# Editing a nanobody against a RidA family protein

The target is a RidA family protein from the Terrabacteria group.

Target sequence: MAKKVIMVPTALPGVPYSPAIKAGDYIFVSGQVGHVDSQGNKLEGVEAQTKQVLDNMKRVLEAAGASMDDVVKATVFLVKAEDFSKMNEVYKTYFTRDLPARSTVIVAALARPEIVVEIEGIAYRS

Starting nanobody, numbered sequentially rather than by an antibody scheme: QVQLVESGGGLVQPGGSLRLSCAASGFTFSDSIMTWVRQAPGKGPEWIATISSDGSTYYDDSTKGRFTISRDNAKNTLYLQMTSLKPEDTALYYCAKARDSLYYNYRLDYEYRGPGTQVTVSS

The predicted pose of the binder on its target:
């Protein structure tokens, strides 16, 4: 059984990673960032970036035939501990039932200094 | 300092051809993912084509078959050959350097872009 690459129209092609991989009943979503929106406008602050991150994740899952309700594990990377509650207030508007398992970690840095949050996920189609 | 300078734009009749160039400096061009983006007045930016560091090319469906992206790593230059031009192709055309390929999958998320070169297609 082969794994399947999930592509979306907003994804940059030609990079050494996929937006998501579907392998059997599981979908592995690459870490999403949100320092720009789909039009290329800059987004600052953890609330705006968390919204864009989760909108990106939703888009990738929909391309795979799944939804946010199918997410079973989320991993949240933050740069500042004080951003935790602001991130949560946005996050909980995207996961309202049968909440996914979650890790939240404070890291020394993300790939760019303007990025304040990154979220990856694993979905399972029931 | 990074510089991207586009050239080759101009006025052309429908059905005509143009070749855009983008001179790059201030980064390792051969390692980069390079993109052409256009923006018409009053519209959002539109992704046209991407060329990876290994030379693989990717195109928006609306220009596929008419536009060709290429690169010359020895001259640090990106190209867009445009043929069969239509009035709808009228826009400011930018070359852009994608962010380093750490994890970004966003085709309009670029680290640097040039000032653009105007392409106008009209009779």
């Amino acid at each position: 059984m082969a794994k399947k690459v999930i592509m979306v129209p907003t994804a940059l092609p030609g990079v050494p990673y996929s937006p998501a991989i579907k392998a059997g009943d599981y979908i592995f979503v690459s870490g999403q960032v949100g320092h720009v929106d789909s039009q290329g406008n800059k987004l600052e602050g953890v609330e705006a970036q968390t919204k864009q991150v989760l909108d990106n994740m939703k888009r990738v899952l929909e391309a795979a035939g799944a939804s946010m309700d199918d997410v079973v594990k989320a991993t949240v990377f933050l740069v500042k501990a004080e951003d935790f509650s602001k991130m949560n207030e946005v996050y909980k508007t995207y996961f309202t039932r049968d909440l996914p398992a979650r890790s939240t970690v404070i890291v020394a840095a993300l790939a760019r200094p303007e990025i304040v949050v990154e979220i990856e996920g694993i979905a399972y189609r029931s | 300092q990074v510089q991207l300078v586009e050239s080759g734009g101009g006025l052309v009749q429908p059905g005509g051809s143009l070749r855009l160039s983008c001179a790059a400096s201030g980064f390792t061009f051969s390692d980069s993912i390079m993109t052409w983006v256009r923006q018409a007045p009053g519209k959002g930016p539109e992704w046209i084509a991407t060329i990876s560091s290994d030379g693989s090319t990717y195109y928006d469906d609306s220009t596929k078959g008419r536009f060709t992206i290429s690169r010359d790593n020895a001259k640090n230059t990106l190209y867009l050959q445009m043929t069969s031009l239509k009035p709808e192709d009228t826009a400011l055309y930018y070359c852009a350097k994608a962010r380093d390929s750490l994890y970004y999958n966003y085709r309009l998320d670029y680290e640097y872009r040039g000032p653009g070169t105007q392409v106008t297609v009209s009779s």

Every structure and outcome here is a computed prediction, not a laboratory measurement.

## CDR2 and the middle of CDR3

What happens when the starting nanobody takes T50I+D100E? Its T50, in CDR2, rests against target L12, while D100, in CDR3, has no consistent partner on the target. The pair is predicted to be severely damaging, so the starting design remains the incumbent, the best design so far. The mutant cannot be placed reliably on the target, which leaves no new contacts to inspect. The bulkier isoleucine may crowd target L12, or the longer glutamate may disturb CDR3, but the two effects cannot be separated.

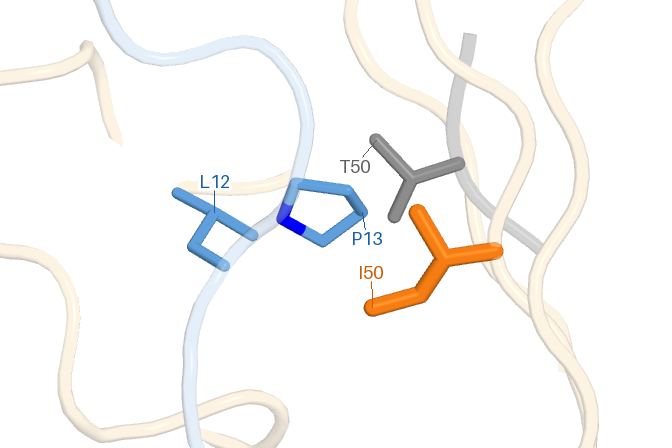
The T50I edit beside target L12 and P13, with the old side chain in gray, the new one in orange and target residues in blue. Only one of the repeated predictions is pictured each time, with dashes for its possible hydrogen bonds; some don't hold up in repeat predictions, and the text doesn't count them.

How does Y58Q fare, given that this CDR2 tyrosine lies against target P13 and G14? Predicted affinity is lower, and the incumbent stays. No dependable binding arrangement emerges for the mutant. Aromatic rings often sit well against proline and the exposed backbone of glycine, and a flexible, polar glutamine probably makes a poor substitute for that flat surface.

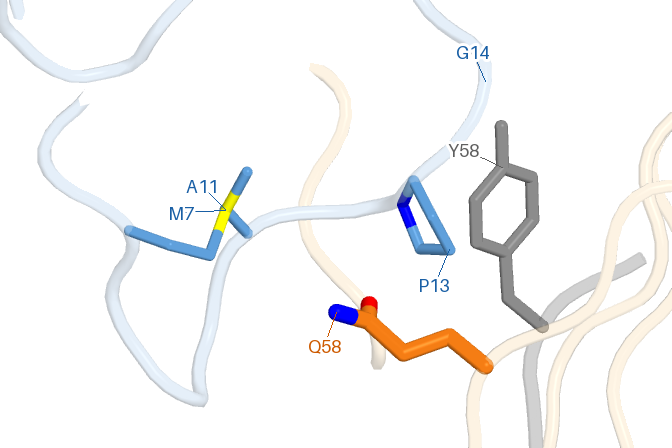
The Y58Q edit with target M7, A11, P13 and G14.

What does Y103F do in CDR3, where the tyrosine makes a backbone hydrogen bond with target Y17? The edit is predicted to be tolerated, with no clear gain, and is not carried forward. Binder F103 keeps the bond and adds contact with target A111, while binder I33 loses touch with target V15. A bond made through the backbone does not need the tyrosine hydroxyl, which may be why so little changes.

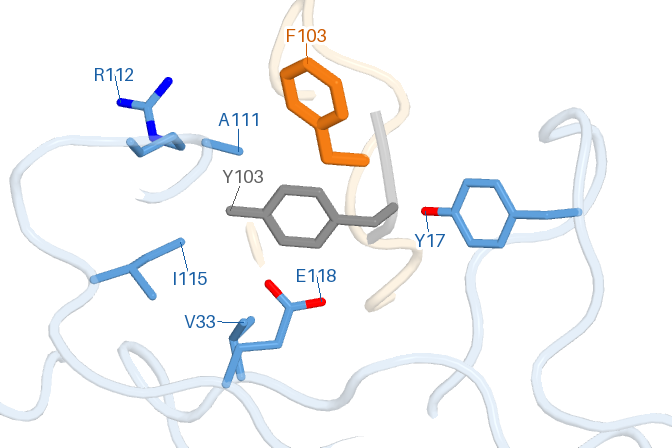
The Y103F edit among target Y17, V33, A111, R112, I115 and E118.

What follows from D100A+N105I? Binder D100 has no regular contact, but N105 pairs backbone to backbone with target L12 and leans on target Y17. This mutant is expected to be a weaker binder and is set aside. Its position on the target is uncertain. Isoleucine branches close to the main chain and might strain the pairing at 105, although losing D100 could also matter, since both mutants that replace it fare poorly.

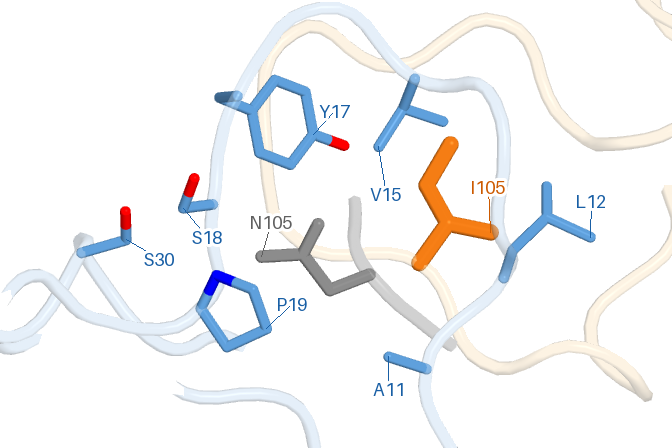
The N105I edit with nearby target residues, including L12, V15, Y17 and P19.

How does S52N+Y103M compare with the incumbent? Binder S52 only grazes target G14, and Y103 has its backbone bond to target Y17. Predicted affinity is about the same, so neither edit is kept. Binder N52 still just brushes target G14, and M103 contacts target A111 but lacks the bond to Y17. Elsewhere, binder D109 gains a salt bridge with target R112, and binder I33 leaves target V15. These changes may offset one another, and position 103 appears to accept more than one large side chain.

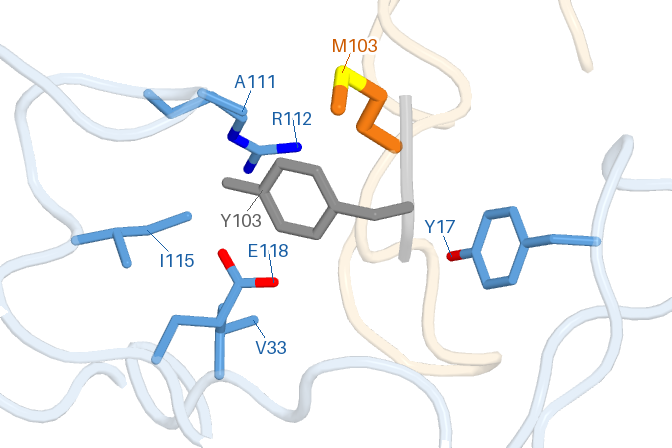
The Y103M edit with target residues including Y17, A111 and R112.

## Along the target's loops

What is the effect of R107Q? The binder's arginine lies along target P9, T10, A11 and L12, hydrogen bonds to the backbone of P9 and A11, and pairs its own backbone with that of T10. The edit is expected to hurt, and arginine stays. Glutamine preserves those hydrogen bonds but lies against only target T10 and A11. Binder R99 also loses its salt bridge to target E114, and binder Y104 its contact with target V33. The likely lesson is that hydrogen bonds are only part of this position's job, and the shorter side chain covers too little of the loop.

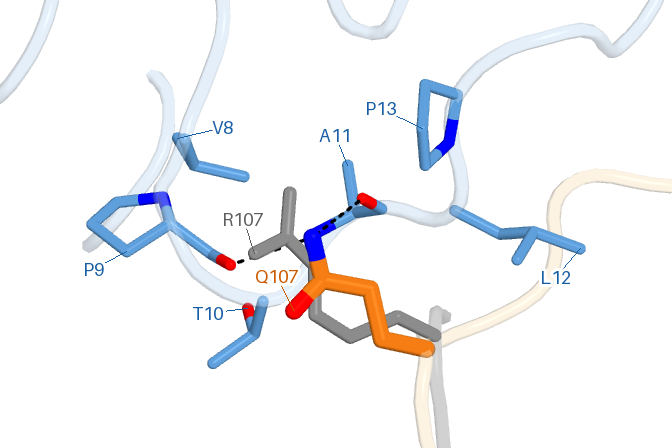
The R107Q edit beside the target stretch from V8 to P13.

Where does Y58I+R99N leave the design? Binder Y58 covers target P13 and G14, while binder R99 forms a salt bridge with target E114 but sits near the like charge of target R112. Together the edits are predicted to be damaging, and both are dropped. Binder I58 reaches only target P13, and N99 touches and hydrogen bonds to target R112. Among other shifts, target P13 trades binder W47 for T50 and S52. Losing the ring at 58 is a plausible cause, because Y58Q alone also lowers predicted affinity, but the effect of R99N by itself is unknown.

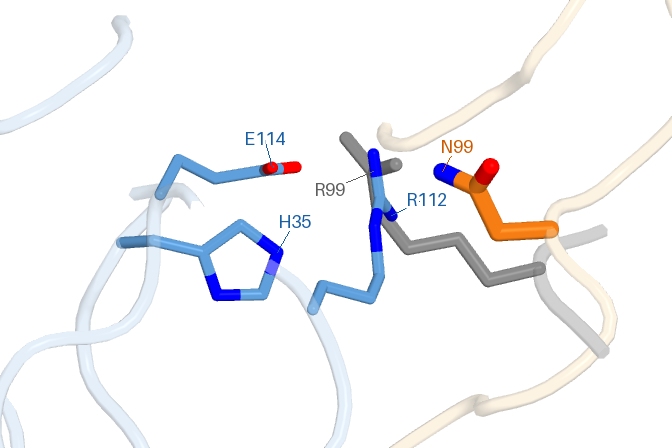
The R99N edit with target H35, R112 and E114.

What comes of L102R+Y106V, when binder L102 touches target A111 and Y106 rests on target T10 and V36? Predicted affinity hardly moves, and the incumbent holds. Binder R102 hydrogen bonds to the backbone of target A111 but brings a positive charge near target R112. The small V106 only skims target T10, L12, V36 and D37. Nearby, binder Y103 gains a hydrogen bond to target H35, while Y104 loses its contacts with target Y17 and V33. The gains and losses may roughly cancel.

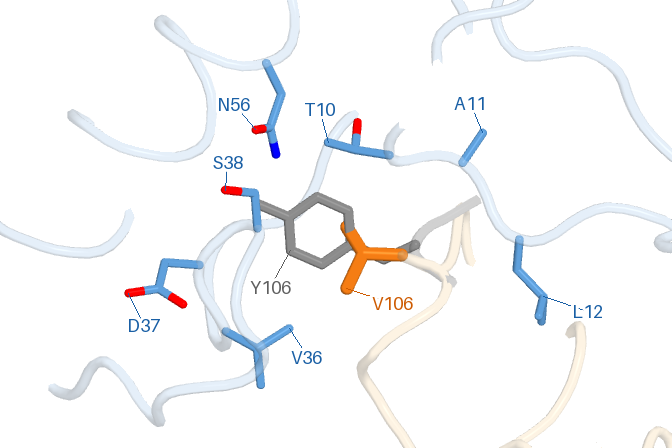
The Y106V edit with target residues including T10, L12, V36 and D37.

And what if Y106N alone replaces that tyrosine on target T10 and V36? The change is predicted to be neutral and is not adopted. Asparagine stays against target V36 and hydrogen bonds to the backbone of target D37. Its neighbour N105 gains a hydrogen bond to target Q32 but loses the backbone pairing with target L12, and binder Y104 leaves target V33. Together with the valine mutant, this suggests that position 106 can manage without an aromatic ring.

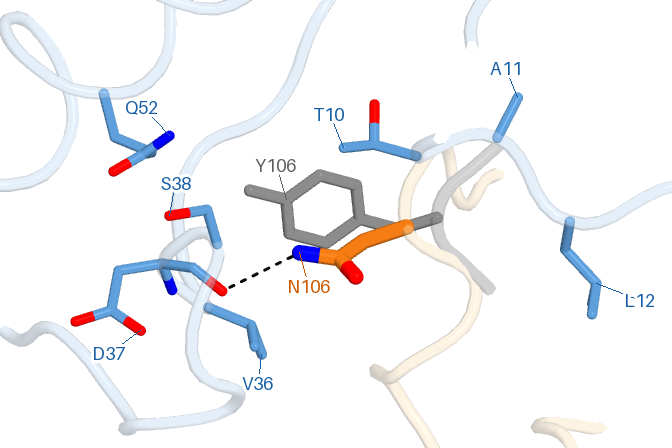
The Y106N edit near target T10, V36, D37 and S38.

How does the interface respond to R107K, at the arginine that runs along target P9 to L12 and bonds to that loop's backbone? Lysine is predicted to be tolerated, though it does not displace the incumbent. It lies along target P9 through P13 and keeps the bonds to P9 and T10, but not the one to A11. Binder I33 loses contact with target V15. Set beside glutamine, lysine suggests that length, positive charge or both are what suit this position.

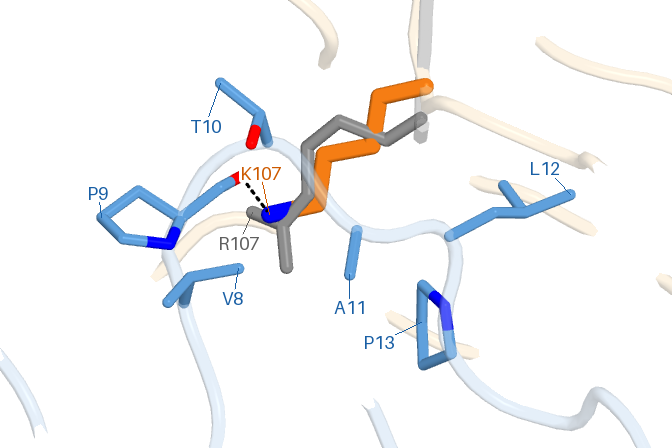
The R107K edit alongside target V8, P9, T10, A11, L12 and P13.

## Around target R112 and P13

What does R99Y do to a residue that bridges to target E114 while sitting close to the positive target R112? The edit is predicted to be advantageous, and this mutant becomes the incumbent. Tyrosine gives up the salt bridge and settles against target R112, which also gains a salt bridge with binder D109. Among other adjustments, binder Y104 shifts from target V33 onto Y17 and P19. Replacing a repelling charge with a ring that can lie against arginine probably outweighs the lost bridge. R99N also removes that charge, but its companion edit at 58 may mask any benefit.

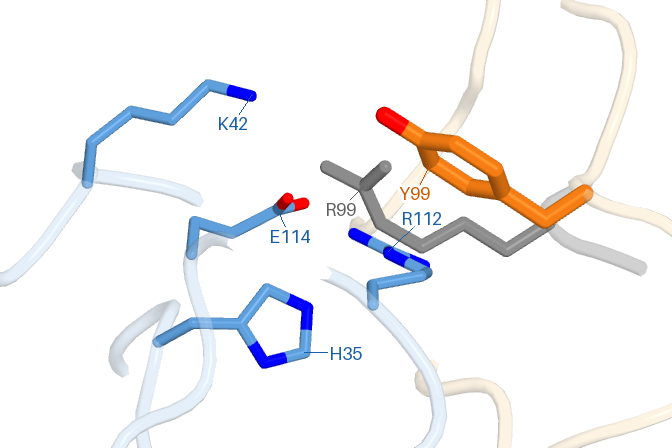
The R99Y edit with target H35, K42, R112 and E114.

With Y99 in place, what is the result of S52Y, at a CDR2 serine that now has no consistent target contact? Predicted affinity is higher, and the edit joins the incumbent. Binder Y52 hydrogen bonds to the backbone of target P13 and lies against G14. Binder W47 gains contact with target L12, and L102 with target P16, while Y104 returns to target V33 and Y106 loses a hydrogen bond to target N56. Tyrosine seems to span a gap that serine, like the asparagine tried earlier, is too short to fill.

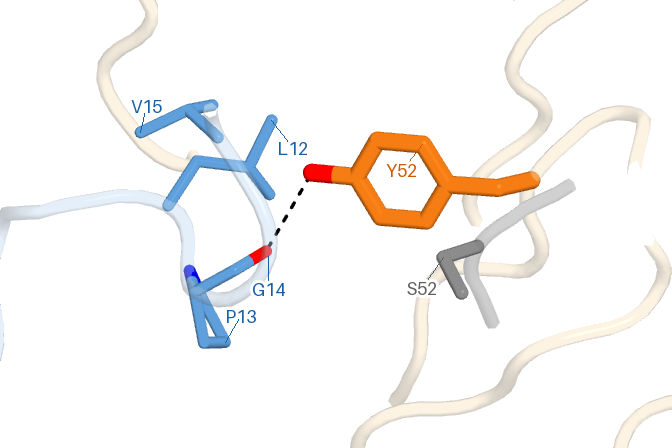
The S52Y edit beside target L12, P13, G14 and V15.

## CDR3 near target Q39, K42 and R112

How does L108K play out, where the binder's leucine rests against target Q39? This mutant is expected to be a much weaker binder, and leucine is retained. The prediction gives no trustworthy placement, so contacts cannot explain the drop. One possibility is that the site needs a compact nonpolar side chain, and that a positive charge is unwelcome beside a target loop that already carries K42.

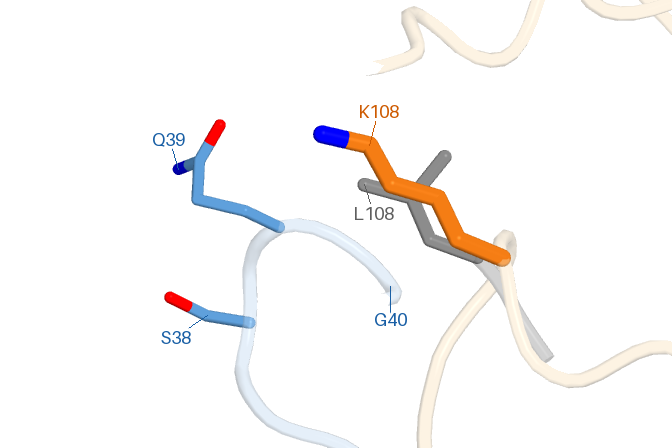
The L108K edit with target S38, Q39 and G40.

What about Y52V+L108F? Binder Y52 bonds to the backbone of target P13 and covers G14, while L108 meets target Q39. The combination is expected to hurt, leaving the incumbent unchanged. Binder V52 still touches target G14 but loses the hydrogen bond, and F108 remains against target Q39. Binder W47 and N105 lose contacts with target L12, and L102 with target P16, although Y103 and Y106 gain hydrogen bonds. Valine may simply undo what tyrosine adds at 52, but a cost from the larger phenylalanine cannot be excluded.

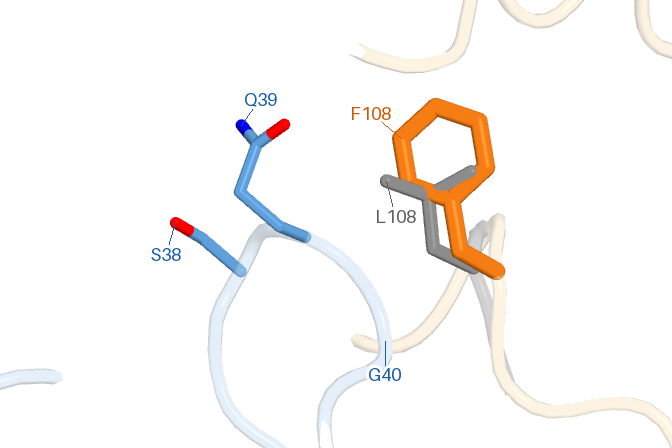
The L108F edit next to target S38, Q39 and G40.

What changes with S101D+Y110F, when binder S101 has no regular partner and Y110 only brushes target K42? The pair is expected to help, and the mutant takes over as the incumbent. Binder D101 forms a salt bridge with target R112, while F110 stays at the fringe of target K42. Binder Y103 gains a backbone hydrogen bond with target Y17, and N105 now leans on that residue instead of target L12. The new charge pair is the likelier explanation, though neither edit is tested alone.

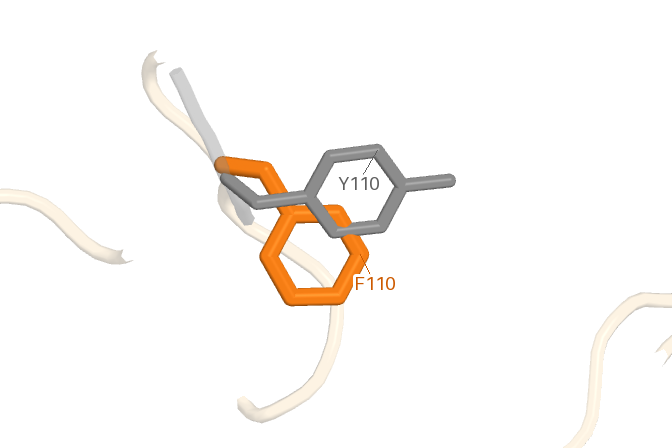
The Y110F edit, with no target residue close enough to be drawn.

## The whole interface

The best design overall carries S52Y+R99Y+S101D+Y110F. Its predicted affinity is far higher than that of the starting nanobody, and its interface is modelled with confidence.

Final nanobody sequence: QVQLVESGGGLVQPGGSLRLSCAASGFTFSDSIMTWVRQAPGKGPEWIATIYSDGSTYYDDSTKGRFTISRDNAKNTLYLQMTSLKPEDTALYYCAKAYDDLYYNYRLDFEYRGPGTQVTVSS

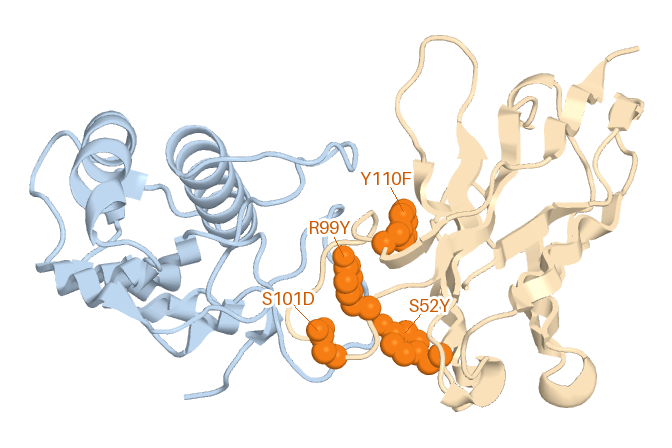
The whole final complex, with the target in pale blue, the binder in pale orange and the side chains that differ from the start as orange spheres.

Along the target loop from P9 to Y17, the predictions favor broad side-chain coverage together with backbone hydrogen bonds. Tyrosines at binder positions 52 and 58 cover target P13 and G14, with binder W47 and T50 against target L12. Position 107 does best with a long, positive side chain, either arginine or lysine. Binder residues 102 to 105 make backbone bonds with target Y17, and Y104 also reaches target V33, A111, I115 and E118.

Around target R112, the predictions favor an aromatic neighbour and negative charge, supplied by binder Y99, D101 and D109. Beside target Q39, leucine is the best-supported choice at 108. Binder positions 103 and 106 appear more forgiving. The changes to avoid are arginine at 99, lysine at 108, and smaller side chains at 52 and 58 or glutamine at 107. Isoleucine at 50 or 105 and replacement of D100 also call for caution, although their predicted costs are seen only in paired edits.